The binder covered a largely helical surface of a fungal GPN-loop GTPase 2. Leucines, isoleucines and phenylalanines made up much of this surface, with charged side chains among them and short strands and loops along one side. The binder was a 66-residue miniprotein with three helices.

Target sequence: MGFGQAVVGPPGSGKTTYCWGLQQYFKAISRPILVVNLDPAADQLSYEAAIDIRELIRLEEVMEFHRLGPNGSILFCLEFLEKNFDWFSEKLAALTSPSSTSYSSAAPGPSSPSATPAEEIDYIVLDLPGQVEISTDHESLKNVLHKLEKLDWRLAVVQLTDSTHIVDPIKYISIVLLNLKTMLHLGLPQVNVLTKIDLLKHFNEDFKLKLEFYTDVQDLSYLLPMLENQISPKFTNLNKAIIELIEDFNLVGFESLCVEDKSSMTRLILTIDKALGYYPSHRPSLTNDRSRPLNPECAPPGGEKGTGERDAMSIDGELGSSSGLLSEIQERWIDYPELYDQFQRQLWADESELVLQRASQLNQINAIQQNKQQP

Starting binder sequence: MFYFFLHLNLKKMDEDEKKRMMFLLDKVYDIYVNGDDDVSDEDIDELIKMLKELRFILRRSRERYR

The two are predicted to dock like this:
């Protein structure tokens, strides 16, 4: 069972920077991932690509040979990838299979197996082309992702949008609709992300509403007067109807991100892992500074009901029957889903603090090494 | 946010329902991005009717999921 993010977003949304940030984050917690470039228009990548579509097909050659513009050529490259999926699946199997990884990387594998014996790679990040049509209209990307699911990869879409556009009501609603279109077209679990939230402070005079208004996608009726000023009033009833649909069913919500802020990145990754169904407890924590008995249900079989579930945080000492409390919360979550979600967030937050400590230690080591190498 | 819950509801829509929702979203998106060129009052009324039908479909799908 493998897990993956399919990263989409228009140009300027921070897609490449996000993929680089993920690579640094997972390196800091000693969790191996594969970052895959499937954007044929990529020039210089800031991350190390384990698989790169540019080795299969070159955008510039497609443009010249077929006399296509950039967008048409990108579509051609994705159709070529779809029809040559074996190229991708064979590279992926070579990099993730324990037997193939051991044989094909014998030199690097032997030098590190004593330190990383459980280094099967089960997490991928797909850096996809940013053109809107690819994720909303055309079948090639959808078919490639579907083929990956058939190879037992569980995927979630991560759609990035530059948050500075939300100050314009038409652009904000367009972003909401675009995210809905992607969700319907790809048919995968999707996390929608407003990036570069640190830049919103430069729009204070135009930014009349709290960020939560935009991320929670509620009370959109406040936008109706502004929409009527920007488009013909003959659309007033249509505007109301689409806003009511979006609100009534909570069709869209946004997470926020500042890639340079490690806590922001950690919170987002936890949300994405929840959408993927990935839980840290199915991998023993190597850096849990709160010692747990080595006998918990995550190690040997024979776990007790209610006693083996992530009881590390329930050891805040309350009541001494923390495993029973967790079961009671789970049984009642139908009536109080927010309480269950708060409890799950606490479990993930404790693990993320360890991740942040590791990232800080790595950053400090890198800064010392860079100072020694300054000219 | 309940990203997996929304995904499950959309996945349970049949293909005709998904096509109708996508058609609706495409039309509304074009109005917001490209402006209000020659869209007739009849077209607007039809889009509103389709939105009401889609709300019914989504309400029924949500209740089945519970």
């Amino acid at each position: 069972m493998g897990f993956g993010q399919a990263v989409v977003g228009p140009p300027g949304s921070g897609k490449t920077t996000y993929c680089w940030g993920l690579q640094q984050y997972f390196k800091a917690i000693s969790r191996p991932i594969l970052v895959v470039n499937l954007d044929p228009a990529a020039d210089q990548l800031s991350y190390e690509a384990a698989i790169d579509i540019r080795e299969l097909i070159r955008l510039e050659e497609v443009m010249e040979f077929h006399r296509l513009g950039p967008n048409g050529s990108i579509l051609f490259c994705l159709e070529f990838l779809e029809k040559n999926f074996d190229w991708f699946s064979e590279k992926l199997a070579a990099l993730t299979s324990p037997s193939s990884t051991s044989y094909s990387s014998a030199a690097p594998g032997p030098s590190s197996p004593s330190a990383t014996p459980a280094e099967e790679i089960d997490y991928i990040v797909l850096d996809l082309p940013g053109q809107v049509e690819i994720s909303t209209d055309h079948e090639s990307l959808k078919n490639v992702l579907h083929k990956l699911e058939k190879l037992d990869w569980r995927l979630a879409v991560v759609q990035l949008t530059d948050s500075t556009h939300i100050v314009d009501p038409i652009k904000y609603i367009s972003i909401v609709l675009l995210n809905l279109k992607t969700m319907l077209h790809l048919g995968l679990p999707q996390v929608n992300v407003l990036t570069k939230i640190d830049l919103l402070k430069h729009f204070n005079e135009d930014f009349k509403l709290k960020l939560e208004f935009y991320t929670d996608v509620q009370d959109l009726s406040y936008l109706l007067p502004m929409l009527e000023n920007q488009i013909s009033p003959k659309f007033t009833n249509l505007n109301k109807a689409i806003i009511e649909l979006i609100e009534d069913f909570n069709l869209v919500g946004f997470e926020s991100l500042c890639v340079e802020d490690k806590s922001s990145m950690t919170r987002l990754i936890l949300t994405i892992d929840k959408a993927l169904g990935y839980y840290p407890s199915h991998r023993p924590s190597l850096t849990n500074d709160r010692s747990r008995p080595l006998n918990p249900e995550c190690a040997p079989p024979g776990g007790e009901k209610g006693t083996g579930e992530r009881d590390a945080m329930s050891i805040d000492g309350e009541l001494g029957s923390s495993s029973g409390l967790l079961s009671e919360i789970q049984e009642r979550w139908i009536d109080y889903p927010e309480l269950y979600d708060q409890f799950q967030r606490q479990l993930w937050a404790d693990e993320s603090e360890l991740v942040l400590q590791r990232a800080s230690q790595l950053n400090q080591i890198n800064a010392i090494q860079q100072n020694k190498q300054q000219p | 946010m309940f990203y997996f819950f929304l995904h499950l509801n959309l996945k349970k829509m049949d293909e005709d329902e998904k096509k109708r929702m996508m058609f609706l979203l495409d039309k509304v998106y074009d109005i917001y991005v490209n402006g209000d060129d020659d869209v007739s009052d009849e077209d607007i009324d039809e889009l509103i009717k389709m939105l009401k039908e889609l709300r019914f479909i989504l309400r029924r799908s949500r209740e089945r999921y519970r």

All structures and effects described here were computed, so each outcome reflects a prediction rather than an experiment. Each variant was compared with the parent sequence, the best design up to that point.

## Variant 1: Y3R, V28I, Y32I, I44K

Together, Y3R, V28I, Y32I and I44K were predicted to weaken binding. The binder's Arg3 formed a salt bridge with target Glu255, but its Ile32 lacked the tyrosine's hydrogen bond to target Asn239 and contacts with Ile173 and Ile231. Binder Ile28 only grazed target Leu177, while Lys44 stayed against target Lys234 and Phe235. Binder His7 and Val39 also lost hydrogen bonds. No single edit could be blamed, and the parent sequence was kept.

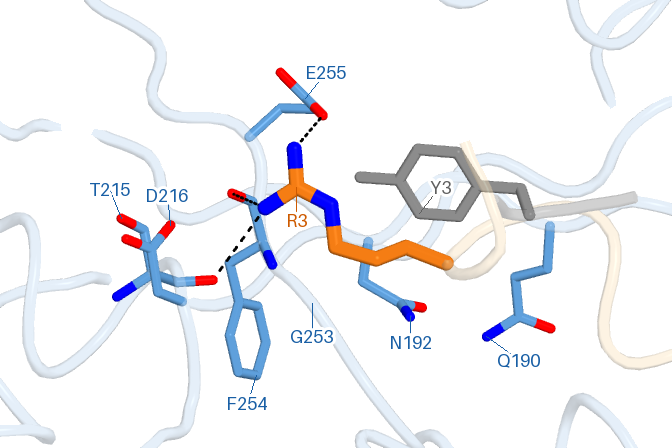
Y3R near target Gln190, Thr215, Gly253 and Glu255, with the old side chain in gray, the new one in orange and target residues in blue. Throughout, dashed lines are the polar contacts of just the one model drawn; some don't hold up in repeat predictions, and the text doesn't count them.

## Variant 2: Y3Q, Y32V, R55W, R59G

The combination of Y3Q, Y32V, R55W and R59G was predicted to be harmless. Binder Gln3 lost touch with target Glu255, and Val32 traded the tyrosine's contacts for target Ser174 and Leu177. In the third helix, Trp55 gave up salt bridges to target Glu244 and Asp248 but hydrogen-bonded to Asp248 and still covered Leu245 and Phe249. Binder Gly59 scarcely reached that phenylalanine. The broad tryptophan ring may have offset the losses, though the contacts did not establish this. None of the edits was retained.

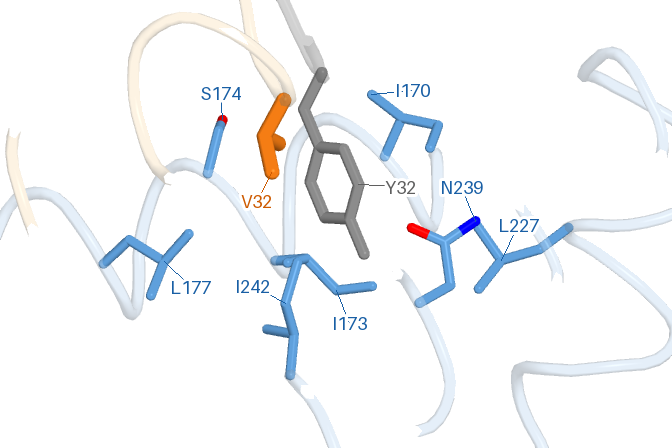
Y32V among target Ile170, Ile173, Ser174, Leu177 and Asn239.

## Variant 3: V28I

With V28I alone, predicted binding was stronger. In the binder's second helix, both valine and isoleucine sat against target Leu177, Leu238 and Ile242. Isoleucine keeps valine's branched shape and adds a carbon, which probably filled this hydrophobic pocket more completely. Binder Tyr32 also gained target Ile170, and Tyr3 gained target Gln190. The same isoleucine had made little contact in variant 1, suggesting that its fit depended on the surrounding residues. V28I entered the parent sequence.

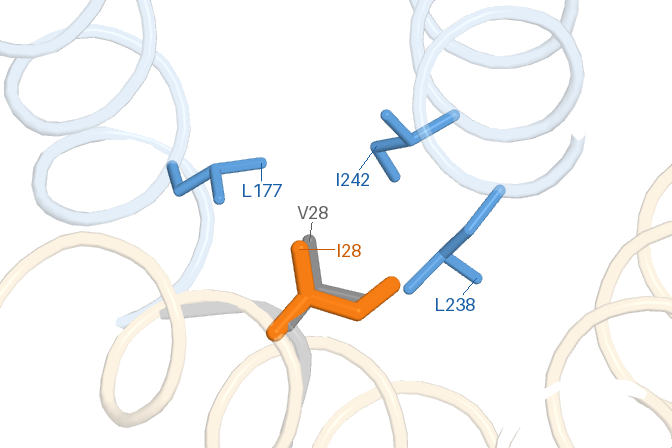
V28I beside target Leu177, Leu238 and Ile242.

## Variant 4: F2L, Y3L, Y32N, I44Y

A variant carrying F2L, Y3L, Y32N and I44Y was expected to be a weaker binder. Its Leu2 moved from target Gly253 to Asn250 and Val252, and its Leu3 could not reproduce the tyrosine's hydrogen bonds to the target backbone at Gly253 and Phe254. Binder Asn32 hydrogen-bonded to target Ser174 but left Ile170, Ile173, Ile231 and Asn239 behind. Binder Tyr44 missed target Phe235, and Ile28 lost target Leu177 and Leu238. Thinner hydrophobic contact along the second helix was a plausible cause, and the variant was set aside.

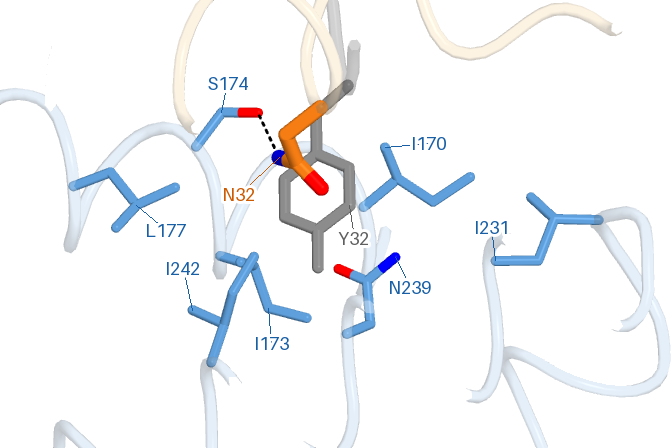
Y32N with target Ile170, Ile173, Ser174, Leu177, Ile231 and Asn239.

## Variant 5: D26N

D26N left predicted binding about the same. Binder Asp26, in the second helix, had formed a salt bridge with target Lys181 while lying near the like charge of target Asp137. The neutral asparagine removed that repulsion and replaced the salt bridge with a hydrogen bond, so the two effects may have cancelled. The parent sequence kept its aspartate.

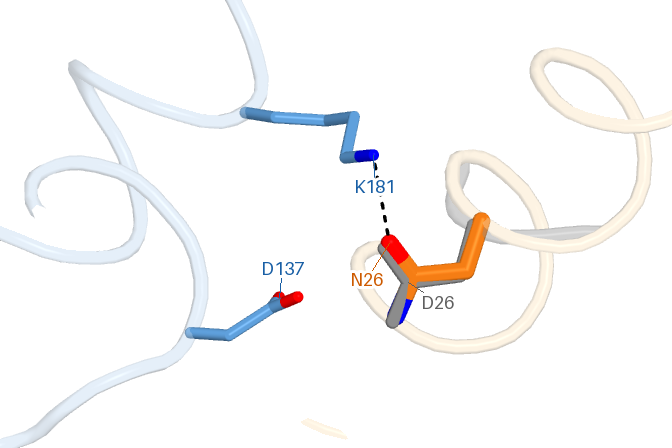
D26N near target Asp137 and Lys181.

## Variant 6: F2M

F2M was predicted to be harmless. Near the start of the binder, Phe2 had rested against target Gly253, whereas methionine found no lasting partner. That peripheral contact apparently contributed little, and the edit was not adopted.

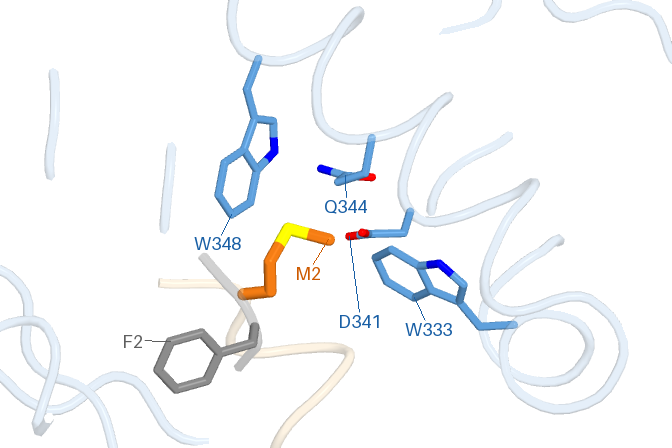
F2M, with the old binder laid onto the new pose and target Trp333, Asp341, Gln344 and Trp348 drawn.

## Variant 7: L25Q

L25Q was predicted to be harmful. Binder Leu25, in the second helix, had lain against target Leu180 and Lys181. Glutamine kept both, reached Leu184 and hydrogen-bonded to the backbone of Leu177. However, the binder shifted, and its Met22 lost target Lys181 and His185. Burying an amide means stripping away its water, a cost that the new hydrogen bond probably did not repay in such nonpolar surroundings. Leucine stayed.

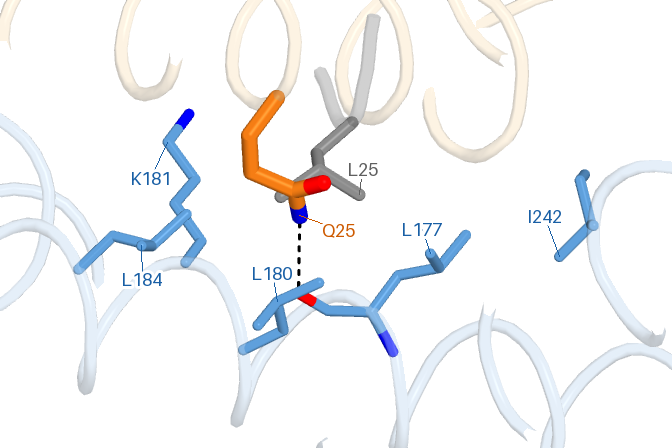
L25Q among target Leu177, Leu180, Lys181 and Leu184.

## Variant 8: Y3A, H7F, Y32A, Y65F

Predicted binding was weaker with Y3A, H7F, Y32A and Y65F combined. Binder Ala3 retained only target Gln190, and Ala32 merely brushed the patch its tyrosine had occupied, with no bond to target Asn239. Binder Phe7 kept the histidine's contacts with target Leu188 and Pro189 and added Gly187, while position 65 made no stable contact in either form. Removing the large side chains at positions 3 and 32 was the likeliest cost, although neither edit was isolated. The parent sequence was unchanged.

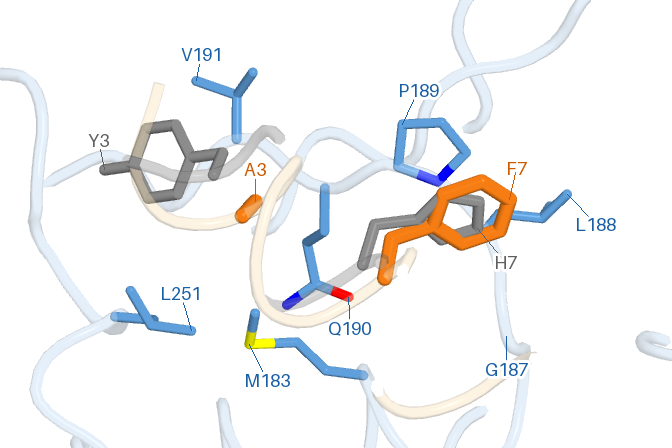
Y3A and H7F near target Gly187, Leu188, Pro189, Gln190 and Val191.

## Variant 9: L58M

L58M was predicted to strengthen binding. Both the old and new side chains, in the binder's third helix, touched target Phe249. The differences lay in the second helix, where Met21 gained target Leu245 and Leu25 gained target Leu177. Methionine is longer and more flexible than leucine, and its sulfur interacts well with aromatic rings, so it may have let the helices settle closer to the target. The edit was carried forward.

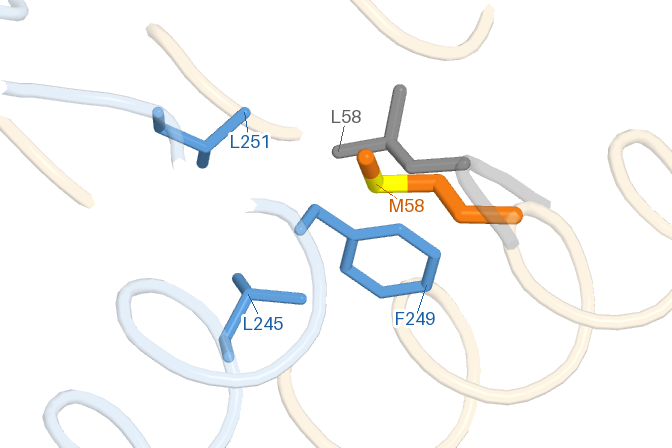
L58M beside target Leu245, Phe249 and Leu251.

## Variant 10: N9A

The N9A variant was expected to be a weaker binder. Asn9, in the binder's first helix, had only skimmed target Phe249 and Asn250, and alanine made no consistent contact. The binder moved, gaining contacts along its first helix while its Met21, Leu25 and Tyr29 lost target Leu245, Leu177 and Lys181, respectively. Asparagine's faint contacts did not readily explain this, though a side chain here may have helped position the binder. The edit was dropped.

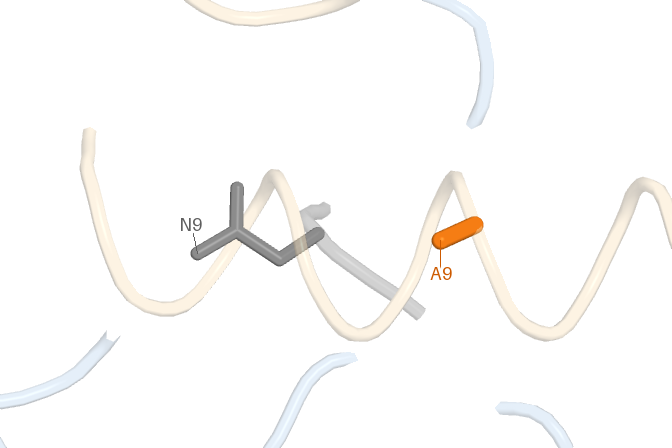
N9A, with the old binder laid onto the new pose and no target residue close enough to be drawn.

## Variant 11: I48T

I48T made little difference to predicted binding. In the binder's third helix, threonine touched target Asn237 and Leu238 just as isoleucine had, although neighbouring Leu47 lost its contact with Leu238. The partly polar site seemed to accept either branched side chain. The parent sequence remained as it was.

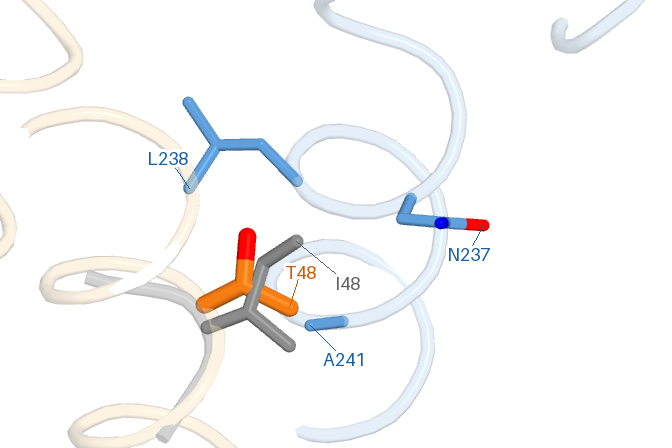
I48T beside target Asn237, Leu238 and Ala241.

## Variant 12: M1S, N9F, I48T, R64K

M1S, N9F, I48T and R64K were jointly predicted to be helpful. Binder Ser1 met target Lys274, where methionine had only grazed Glu255. Binder Phe9 lay against target Phe249 and Leu251, a nonpolar patch well suited to an aromatic ring. Binder Thr48 kept the same partners, and position 64 had no regular contact before or after. Binder Tyr3 also gained a hydrogen bond to target Glu255 and contact with Thr271. Phe9 offered an appealing explanation, given the weaker prediction with alanine there, but it was never tested alone. All four edits joined the parent sequence.

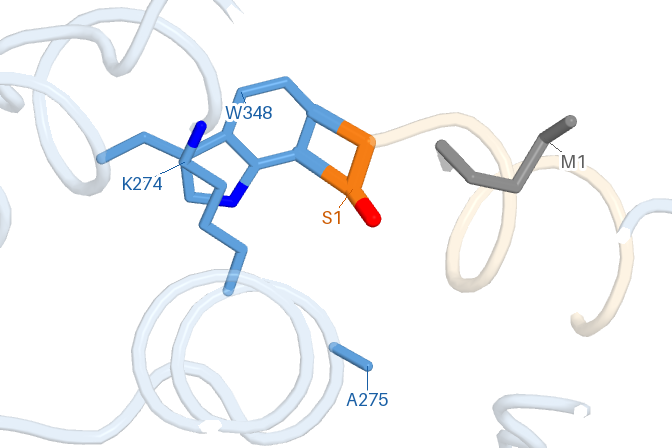
M1S, with the old binder laid onto the new pose and target Lys274, Ala275 and Trp348 drawn.

## Variant 13: F4M

Predicted binding was essentially unchanged by F4M. In the binder's first helix, Phe4 had touched target Ala275, while methionine touched Pro189 instead, and neighbouring Tyr3 lost its hydrogen bond to the backbone of target Glu255. One nonpolar contact appeared to substitute for another. Phenylalanine was kept.

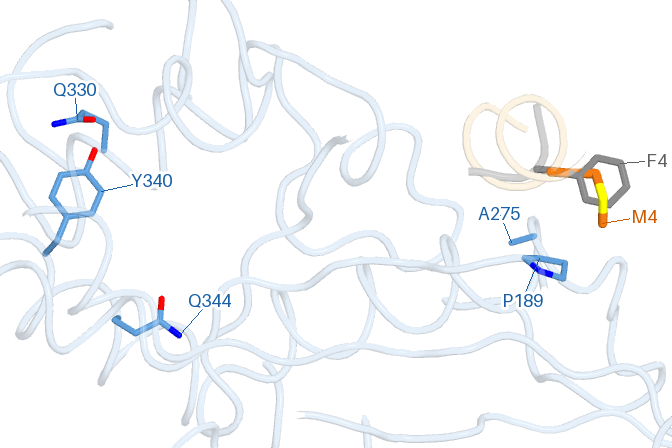
F4M with target Pro189, Ala275, Gln330, Tyr340 and Gln344.

## Variant 14: Y3D, L25K, Y32V, R55K

The set Y3D, L25K, Y32V and R55K was predicted to weaken binding greatly. Binder Asp3 lost all of the tyrosine's contacts, perhaps repelled by target Glu255. Binder Lys25 left target Leu180 and Lys181 for Leu184, His185 and the backbone of Thr136. Binder Val32 held only target Leu177, and Lys55 kept the salt bridge to target Asp248 but not to Glu244. The binder shifted, and its Ser1 and Phe9 lost their partners. Because Y32V had been tolerated in variant 2, the new charges at positions 3 and 25 were the stronger suspects. The variant was discarded.

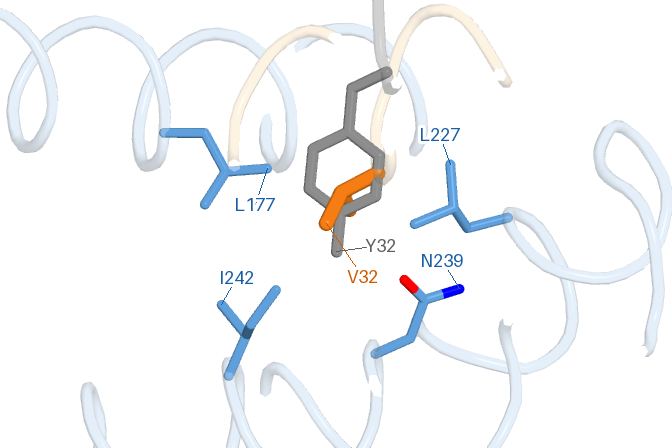
Y32V, with the old binder laid onto the new pose and target Leu177, Leu227, Asn239 and Ile242 drawn.

## What the predictions favored

The best design was variant 12, carrying M1S, N9F, V28I, I48T, L58M and R64K. Its interface was modelled with confidence, and its predicted binding was far stronger than that of the starting design.

Final binder sequence: SFYFFLHLFLKKMDEDEKKRMMFLLDKIYDIYVNGDDDVSDEDIDELTKMLKELRFIMRRSREKYR

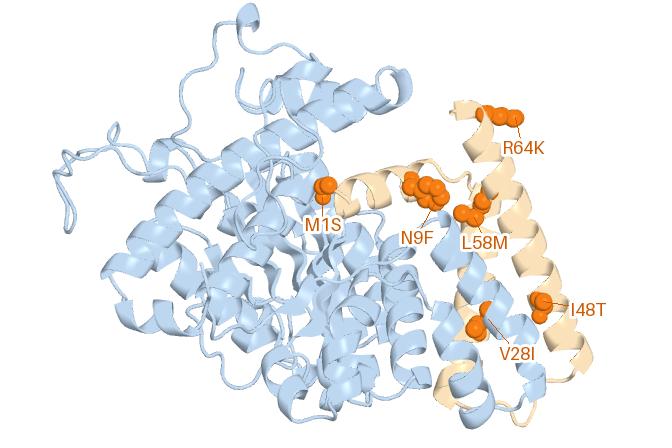
The whole final complex, with the target in pale blue, the binder in pale orange and side chains that differ from the start as orange spheres.

The predictions favored well-fitted hydrophobic side chains at the centre of the interface. Single edits supported isoleucine at binder position 28, against target Leu177, Leu238 and Ile242; leucine at 25, against target Leu180 and Lys181; and methionine at 58, against target Phe249. Phenylalanine at binder position 9 appeared to suit the same Phe249 patch, on less direct evidence.

Binder Tyr3 and Tyr32 combined broad contact with hydrogen bonds to target Glu255 and Asn239, respectively. They were only ever replaced together and alongside other edits, which weakened predicted binding in every case but variant 2, so keeping them was the safer choice. Binder Arg55 complemented target Glu244 and Asp248, though it was not shown to be essential. Binder positions 2, 4, 26 and 48 tolerated the substitutions tried singly. The predictions argued against a polar side chain at binder position 25, against trimming position 9 to alanine and, more tentatively, against an acidic residue at position 3.